Reading a nanobody interface with the NatB auxiliary subunit

A helical tyrosine, with hydrophobic and charged neighbours, marks this site on N(alpha)-acetyltransferase 25, the NatB auxiliary subunit. The binder is a 123-residue nanobody. All structures and binding effects here are computed, not measured.

Target sequence: MAARGHVQDPNDRRLRPIYDYLDNGNNKMAIQQADKLLKKHRDLHCAKVLKAIGLQRTGKQDEAFTLAQEVANLEPTDDNSLQALTILYREMHRRWNGPL

Starting nanobody: EVQVVESGGGLVQPGGSLRLSCAASGFSPGIWMGAFAWYRQAPGNQHERVAIIIDFGGTLYPDSVKGRFTISRDNAKNTGYLQMNSLKSEDTAVYYCARNATNRGGVKYKHYWGQGTQVTVSS

Co-folded model of the target and the binder:
Amino acid sequence: MAARGHVQDPNDRRLRPIYDYLDNGNNKMAIQQADKLLKKHRDLHCAKVLKAIGLQRTGKQDEAFTLAQEVANLEPTDDNSLQALTILYREMHRRWNGPL
Amino acid sequence: EVQVVESGGGLVQPGGSLRLSCAASGFSPGIWMGAFAWYRQAPGNQHERVAIIIDFGGTLYPDSVKGRFTISRDNAKNTGYLQMNSLKSEDTAVYYCARNATNRGGVKYKHYWGQGTQVTVSS
């Protein structure tokens, strides 16, 4: 039972609404929720990457790239940030390499 | 049914080596595979990630194992590996492999991991 699901991270509950918005296609709400969370938790790198995914999906690719580079340059080690960056790079490269 | 099966654990003397394997299977077509990671849990506390390898090739290790542990993968076999060298008593733990995956087009991911394999480093 415990062998499935996310590894426990103290920020999982804070991030959950952003994940839910993105997975339901509510990209504008995901961006708004990420901004709200970052106001309280400025160092929450994963929220920045999730915001970048919302920006990428709504056509603001230059903003998304800037945020992605900002976070990647900080070399985060938490699971949530690493996985979100993986997804964002895949989505940015998907435009470059076609549908994958 | 999704399965993740760790193997390769055992009893080893300090300074010894072990190679752990992680066979993942049963994912539906169209699921997007993410990272392989290895976690360990010593008695009384939380999981510690000791290695991760992500899709674009990067690897990360905590300082406690850096230089001694090496993660690798064979994506064609959906299998991950952890080479553990220069083992210390502090490395004694149950080791869990996690295979990350997301729904097609999704951002929320899950860790799929097995029941673990025991590594014991003792004289």

Numbering runs sequentially along each chain, without an antibody scheme. Each candidate edits the working design, meaning the best nanobody so far, initially the starting sequence.

What follows from I to V at position 52, G to Y at 105 and Y to Q at 109?

Result: The edits are predicted to diminish binding greatly. In the working design, I52 touches target L82, the G105 backbone hydrogen-bonds to target R57, and Y109 lies against target H6, N80 and Q83. The candidate has no reliable pose, so the cause is unclear.

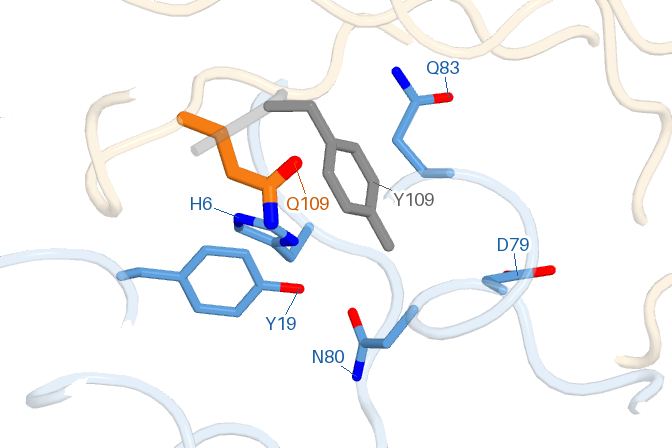
Y to Q at position 109, overlaid on the earlier pose, with the old side chain gray, the new orange, and target H6, N80 and Q83 blue. These views use one predicted model apiece and draw its polar contacts as dashes; the text follows the consensus of the predictions, so the two can differ.

What about G to Q at position 34, D to N at 55 and K to A at 110?

Result: Predicted binding diminishes sharply. Asparagine lacks the charge that pairs binder D55 with target R90. That may matter, but no dependable pose confirms it.

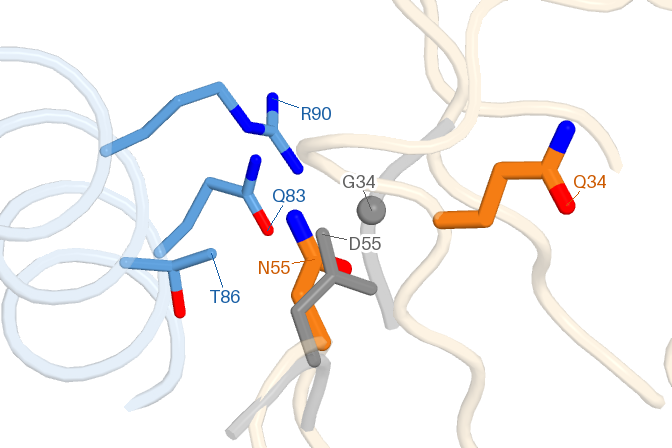
D to N at 55 and G to Q at 34, overlaid on the earlier pose near target Q83, T86 and R90.

How do N to S at position 100, V to Q at 107, H to W at 111 and Y to F at 112 fare?

Result: They are predicted to diminish binding greatly. Binder V107, in the CDR3 loop, occupies a pocket of target Y19, L22, I53 and I87. Polar glutamine plausibly suits this hydrophobic spot poorly, though its placement is uncertain and other edits accompany it.

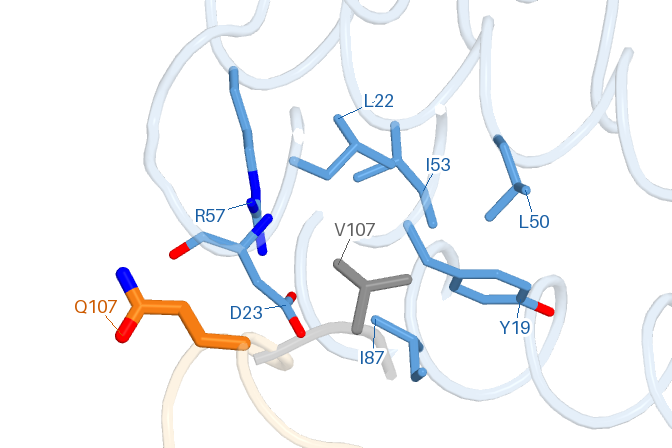
V to Q at 107, overlaid on the earlier pose among target Y19, L22, I53 and I87.

What comes of G to S at position 34, A to Y at 35 and H to F at 111?

Result: Predicted binding is about unchanged. The pose shifts, binder S34 hydrogen-bonds to target Q83, and Y35 meets target T86. Position 111 loses its backbone bond to target G5, perhaps offsetting those gains. The edits are not kept.

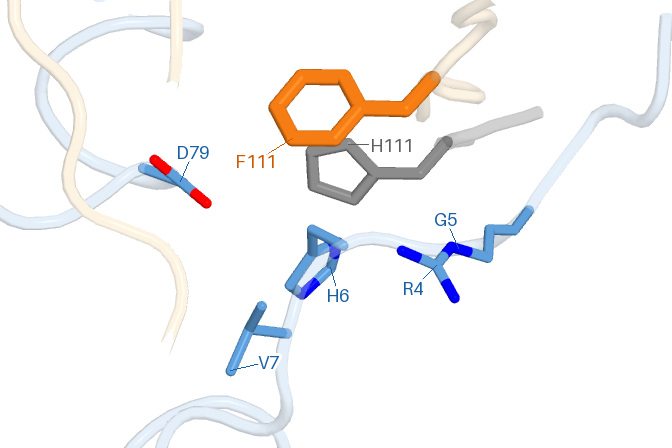
H to F at 111, near target G5, H6, V7 and D79.

What does V to I at position 107 do alone?

Result: It is predicted to diminish binding greatly. No reliable pose emerges. Isoleucine is hydrophobic too and only one carbon larger, suggesting that the pocket around target Y19 is sensitive to shape.

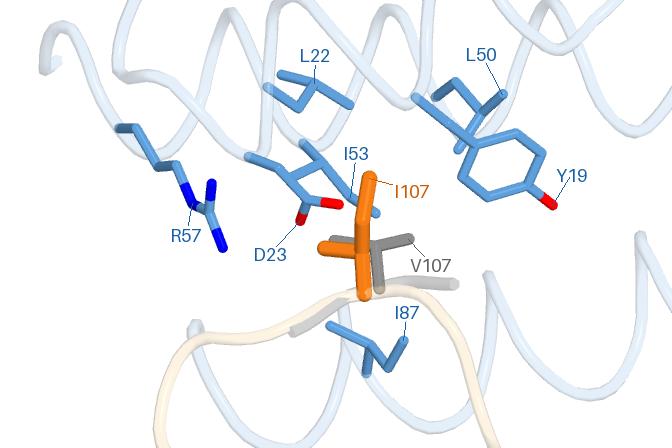
V to I at 107, among target Y19, L22, I53 and I87.

What about G to N at position 34, I to T at 54, D to V at 55 and L to Y at 60?

Result: Binding is predicted to diminish. Valine cannot form the salt bridge to target R90, and tyrosine adds bulk where binder L60 meets target T77 and L82. Without a trustworthy pose, either explanation is tentative.

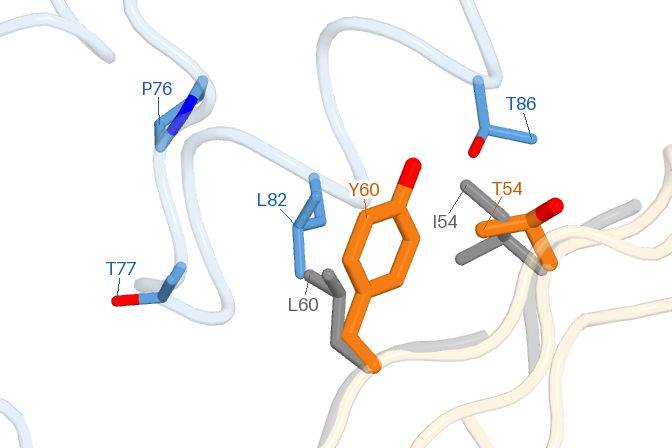
L to Y at 60 and I to T at 54, overlaid on the earlier pose near target T77, L82 and T86.

What happens with D to A at position 55, G to N at 105, K to N at 108 and Y to F at 109?

Result: Predicted binding diminishes steeply. The edits remove charges that pair with target R90 and D20, and a hydroxyl that may bond to target N80. These polar losses could contribute, but the pose is unresolved.

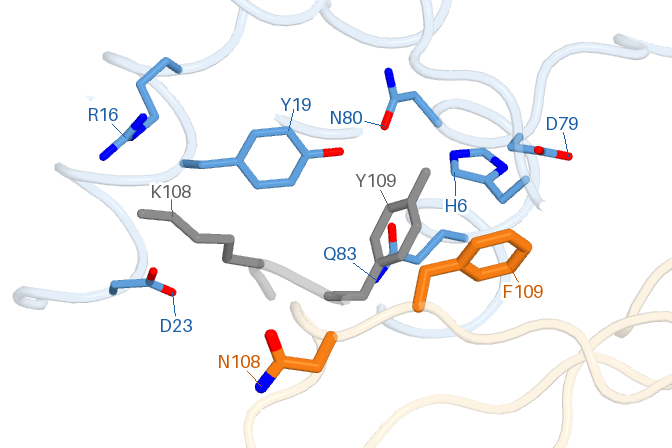
Y to F at 109 and K to N at 108, near target Y19, D23 and N80.

What does K to L at position 110 do alone?

Result: It is predicted to boost binding. Lysine only grazes target G5, whereas leucine rests against it, and binder V2 and V4 gain contact with target A2. An uncharged side chain may help the target's N-terminal segment settle. This becomes the working design.

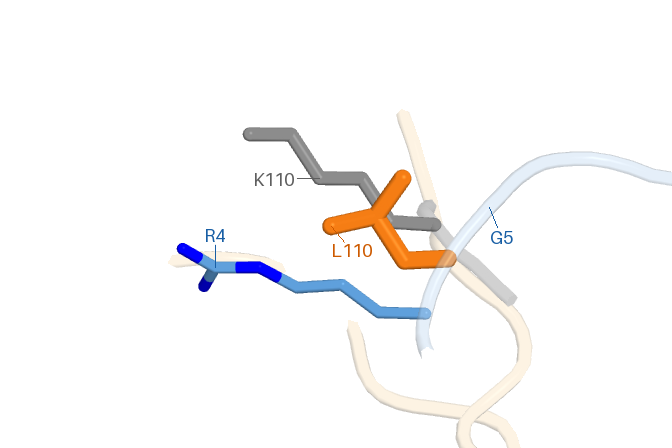
K to L at 110, beside target R4 and G5.

How do N to R at position 100, Y to E at 109 and Y to F at 112 fare?

Result: They are predicted to diminish binding greatly. Binder N100 hydrogen-bonds to target Q83, which the binder's Y109 also touches. New charges may disturb this arrangement, although the candidate cannot be placed reliably.

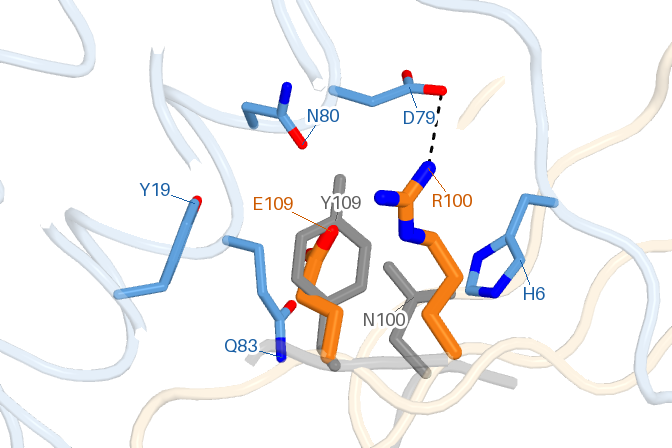
Y to E at 109 and N to R at 100, near target D79, N80 and Q83.

What follows from G to V at position 58, N to F at 100 and H to K at 111?

Result: The edits are predicted to boost binding greatly. In a shifted pose, binder F100 trades a hydrogen bond to target Q83 for packing against D79 and Q83. Binder K111 gains a salt bridge to target D79, while V58 makes no steady contact. Ring packing and complementary charge plausibly help, though neither is isolated. All three edits carry forward.

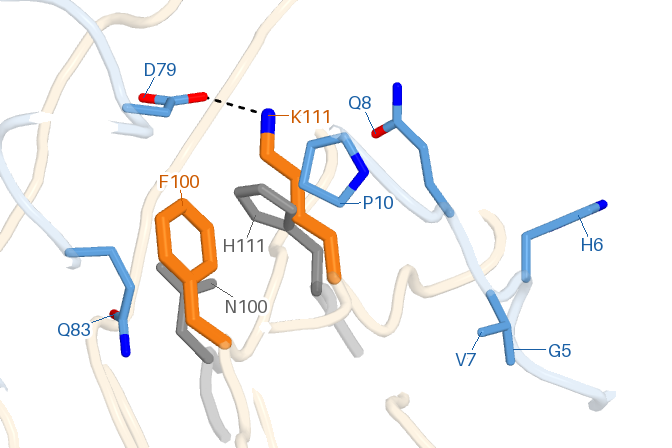
H to K at 111 and N to F at 100, near target Q8, P10, D79 and Q83.

What about W to V at position 32, N to R at 103, K to W at 108 and L to K at 110?

Result: Together they are predicted to boost binding. Binder K108 pairs with target D20 but sits near the like-charged R16. Tryptophan instead lies against target R16 and Y19, possibly relieving repulsion. The pose shifts and binder positions 32 and 110 lose packing, so credit is hard to assign. This becomes the working design.

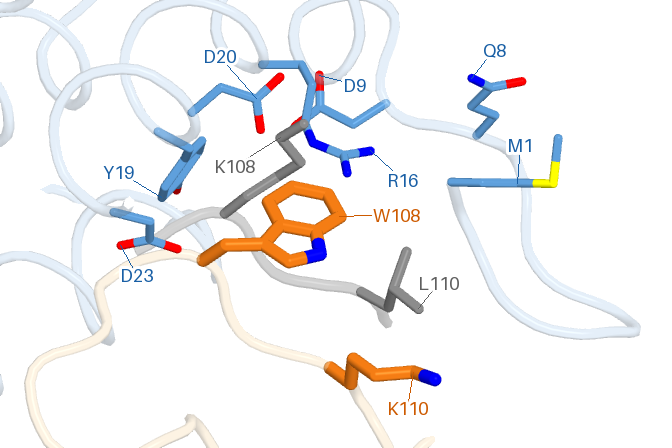
K to W at 108 and L to K at 110, near target D9, R16, Y19 and D20.

What comes of L to Y at position 60, V to N at 107 and W to M at 108?

Result: Predicted binding diminishes sharply. Binder N107 gains hydrogen bonds to target D23 and R57 but loses I53 and I87, and M108 no longer reaches target R16. Polar bonds may be poor compensation for lost packing.

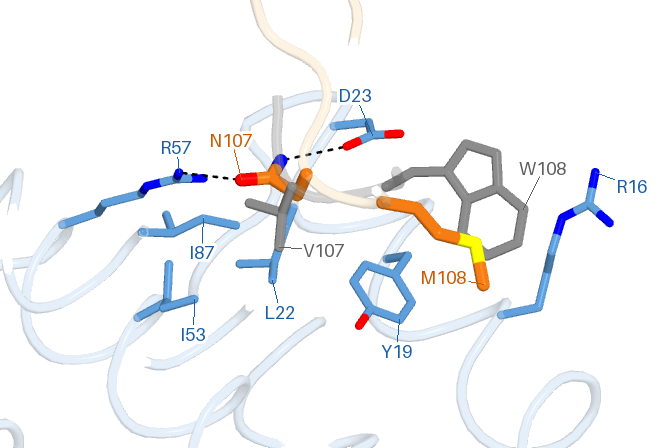
V to N at 107 and W to M at 108, near target R16, Y19, D23 and R57.

What happens with F to Y at position 100, G to A at 106 and Y to F at 109?

Result: They are predicted to diminish binding. Binder Y100 adds a hydrogen bond to target D79, but F109, lacking a hydroxyl, loses the bond to target N80. That loss, along with binder A35's backbone bond to target Q83, may outweigh the gain.

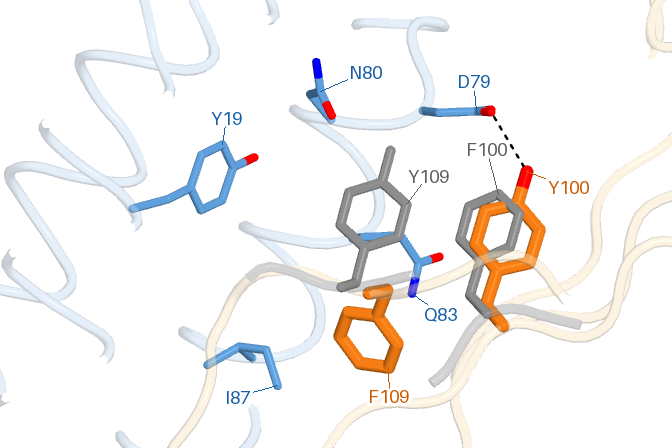
Y to F at 109 and F to Y at 100, near target D79, N80 and Q83.

How do D to T at position 55, F to W at 56 and L to F at 60 fare?

Result: Binding is predicted to diminish. Binder W56 spreads across target T86, Y89, R90, R95 and W96. However, target R90 exchanges its salt bridge for a hydrogen bond to binder T55 and loses its bond to binder M33's backbone. Broader packing apparently does not compensate.

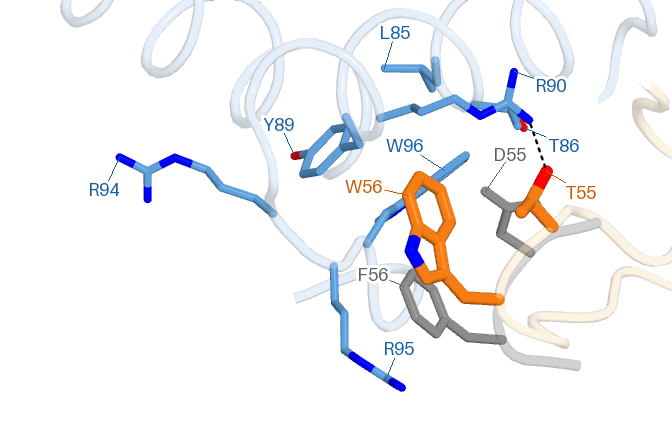
F to W at 56 and D to T at 55, near target Y89, R90 and W96.

What about R to D at position 103, G to S at 106, V to I at 107 and W to R at 108?

Result: This candidate is predicted to diminish binding. Binder S106 and R108 gain polar contacts with target D23 and D20, respectively. Yet I107 misses target I53 and binder G105 loses target R57, suggesting a less well seated loop.

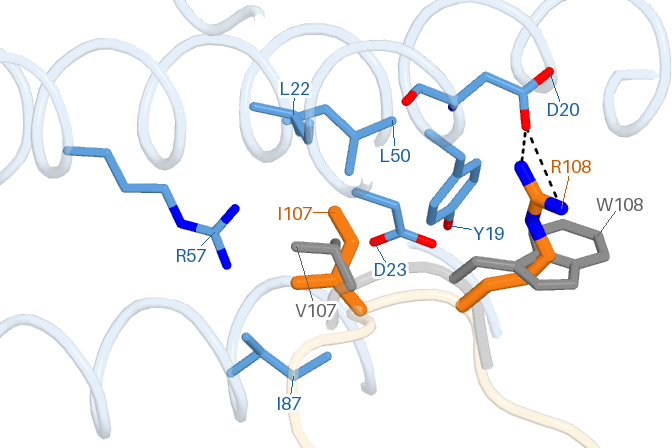
V to I at 107 and W to R at 108, near target Y19, D20, L22 and I87.

What follows from F to L at position 56, V to I at 58 and W to T at 108?

Result: Predicted binding holds about level. Binder positions 56 and 58 lose contact with the target's C-terminal loop, while T108 replaces ring packing with hydrogen bonds to target R16 and D23. A ring at 108 thus seems dispensable. The working design stays.

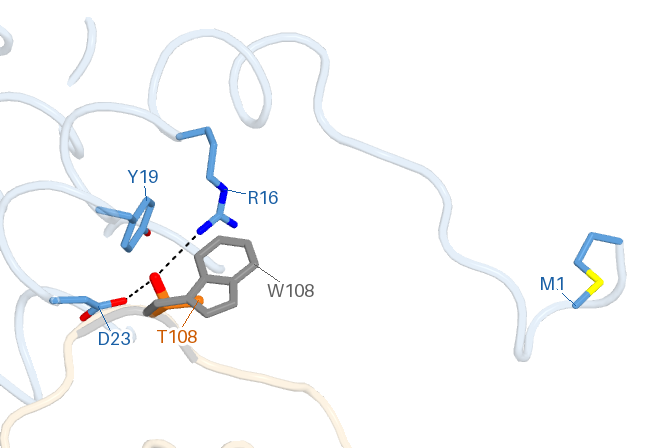
W to T at 108, near target R16, Y19 and D23.

What comes of D to E at position 55, R to N at 103, G to S at 106 and W to R at 108?

Result: The edits are predicted to diminish binding greatly. Binder E55 keeps the bridge to target R90, and R108 swaps packing on target R16 and Y19 for salt bridges to D20 and D23. Binder A35 loses its bond to target Q83, but the contacts do not explain so large a drop.

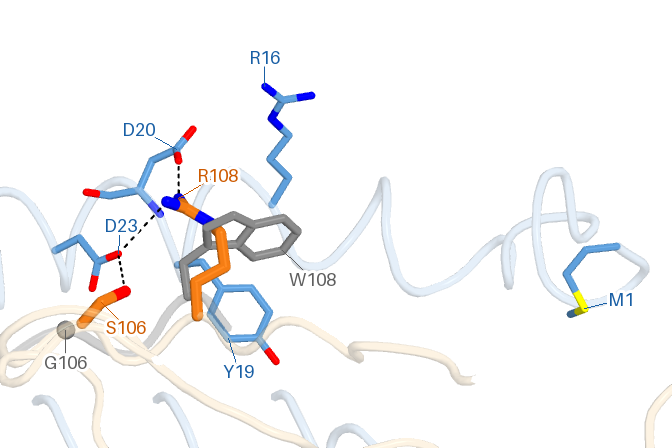
W to R at 108 and G to S at 106, near target R16, D20 and D23.

What happens with I to V at position 52, D to G at 55 and R to H at 103?

Result: Predicted binding diminishes. The shorter V52 only brushes target L82, and G55 gives up both packing on target T86 and the bridge to R90. Trimming these CDR2 side chains probably removes useful support.

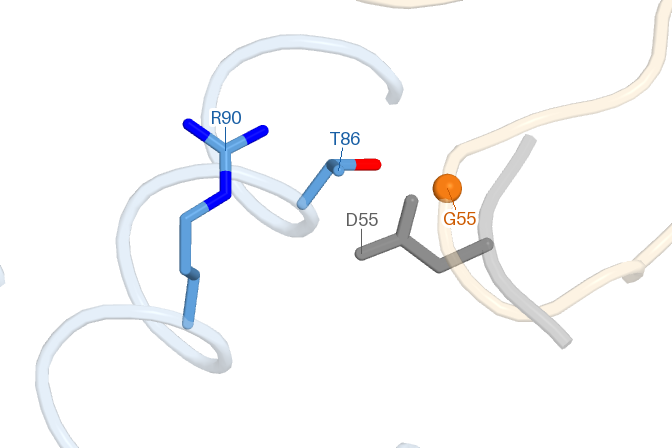
D to G at 55, near target T86 and R90.

The best design overall is the working design, which is predicted to boost binding greatly over the start. It carries W to V at position 32, G to V at 58, N to F at 100, N to R at 103, K to W at 108 and H to K at 111. Position 110 is lysine again.

Final nanobody: EVQVVESGGGLVQPGGSLRLSCAASGFSPGIVMGAFAWYRQAPGNQHERVAIIIDFGVTLYPDSVKGRFTISRDNAKNTGYLQMNSLKSEDTAVYYCARFATRRGGVWYKKYWGQGTQVTVSS

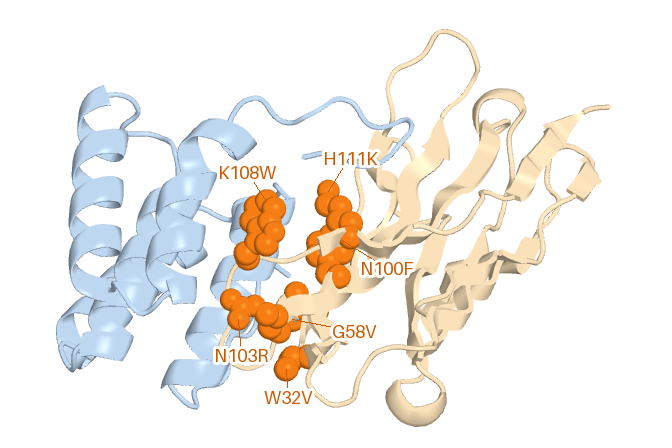
The final complex, with the target pale blue, the binder pale orange and side chains that differ from the start as orange spheres.

The predictions favor a binder with valine at 107 in the pocket of target Y19, L22, I53 and I87, and tyrosine at 109 bonding to target N80. Around target D79, they favor phenylalanine at 100 together with lysine at 111, alongside binder framework residues Y39 and R49. Near target R16, uncharged tryptophan or threonine appears to suit position 108. In CDR2, they favor aspartate at 55 facing target R90, with binder I52 and L60 against target L82.

They argue against larger or polar residues at 107 and, on the weaker evidence of combined edits, against arginine at 108 or replacing binder D55 or Y109.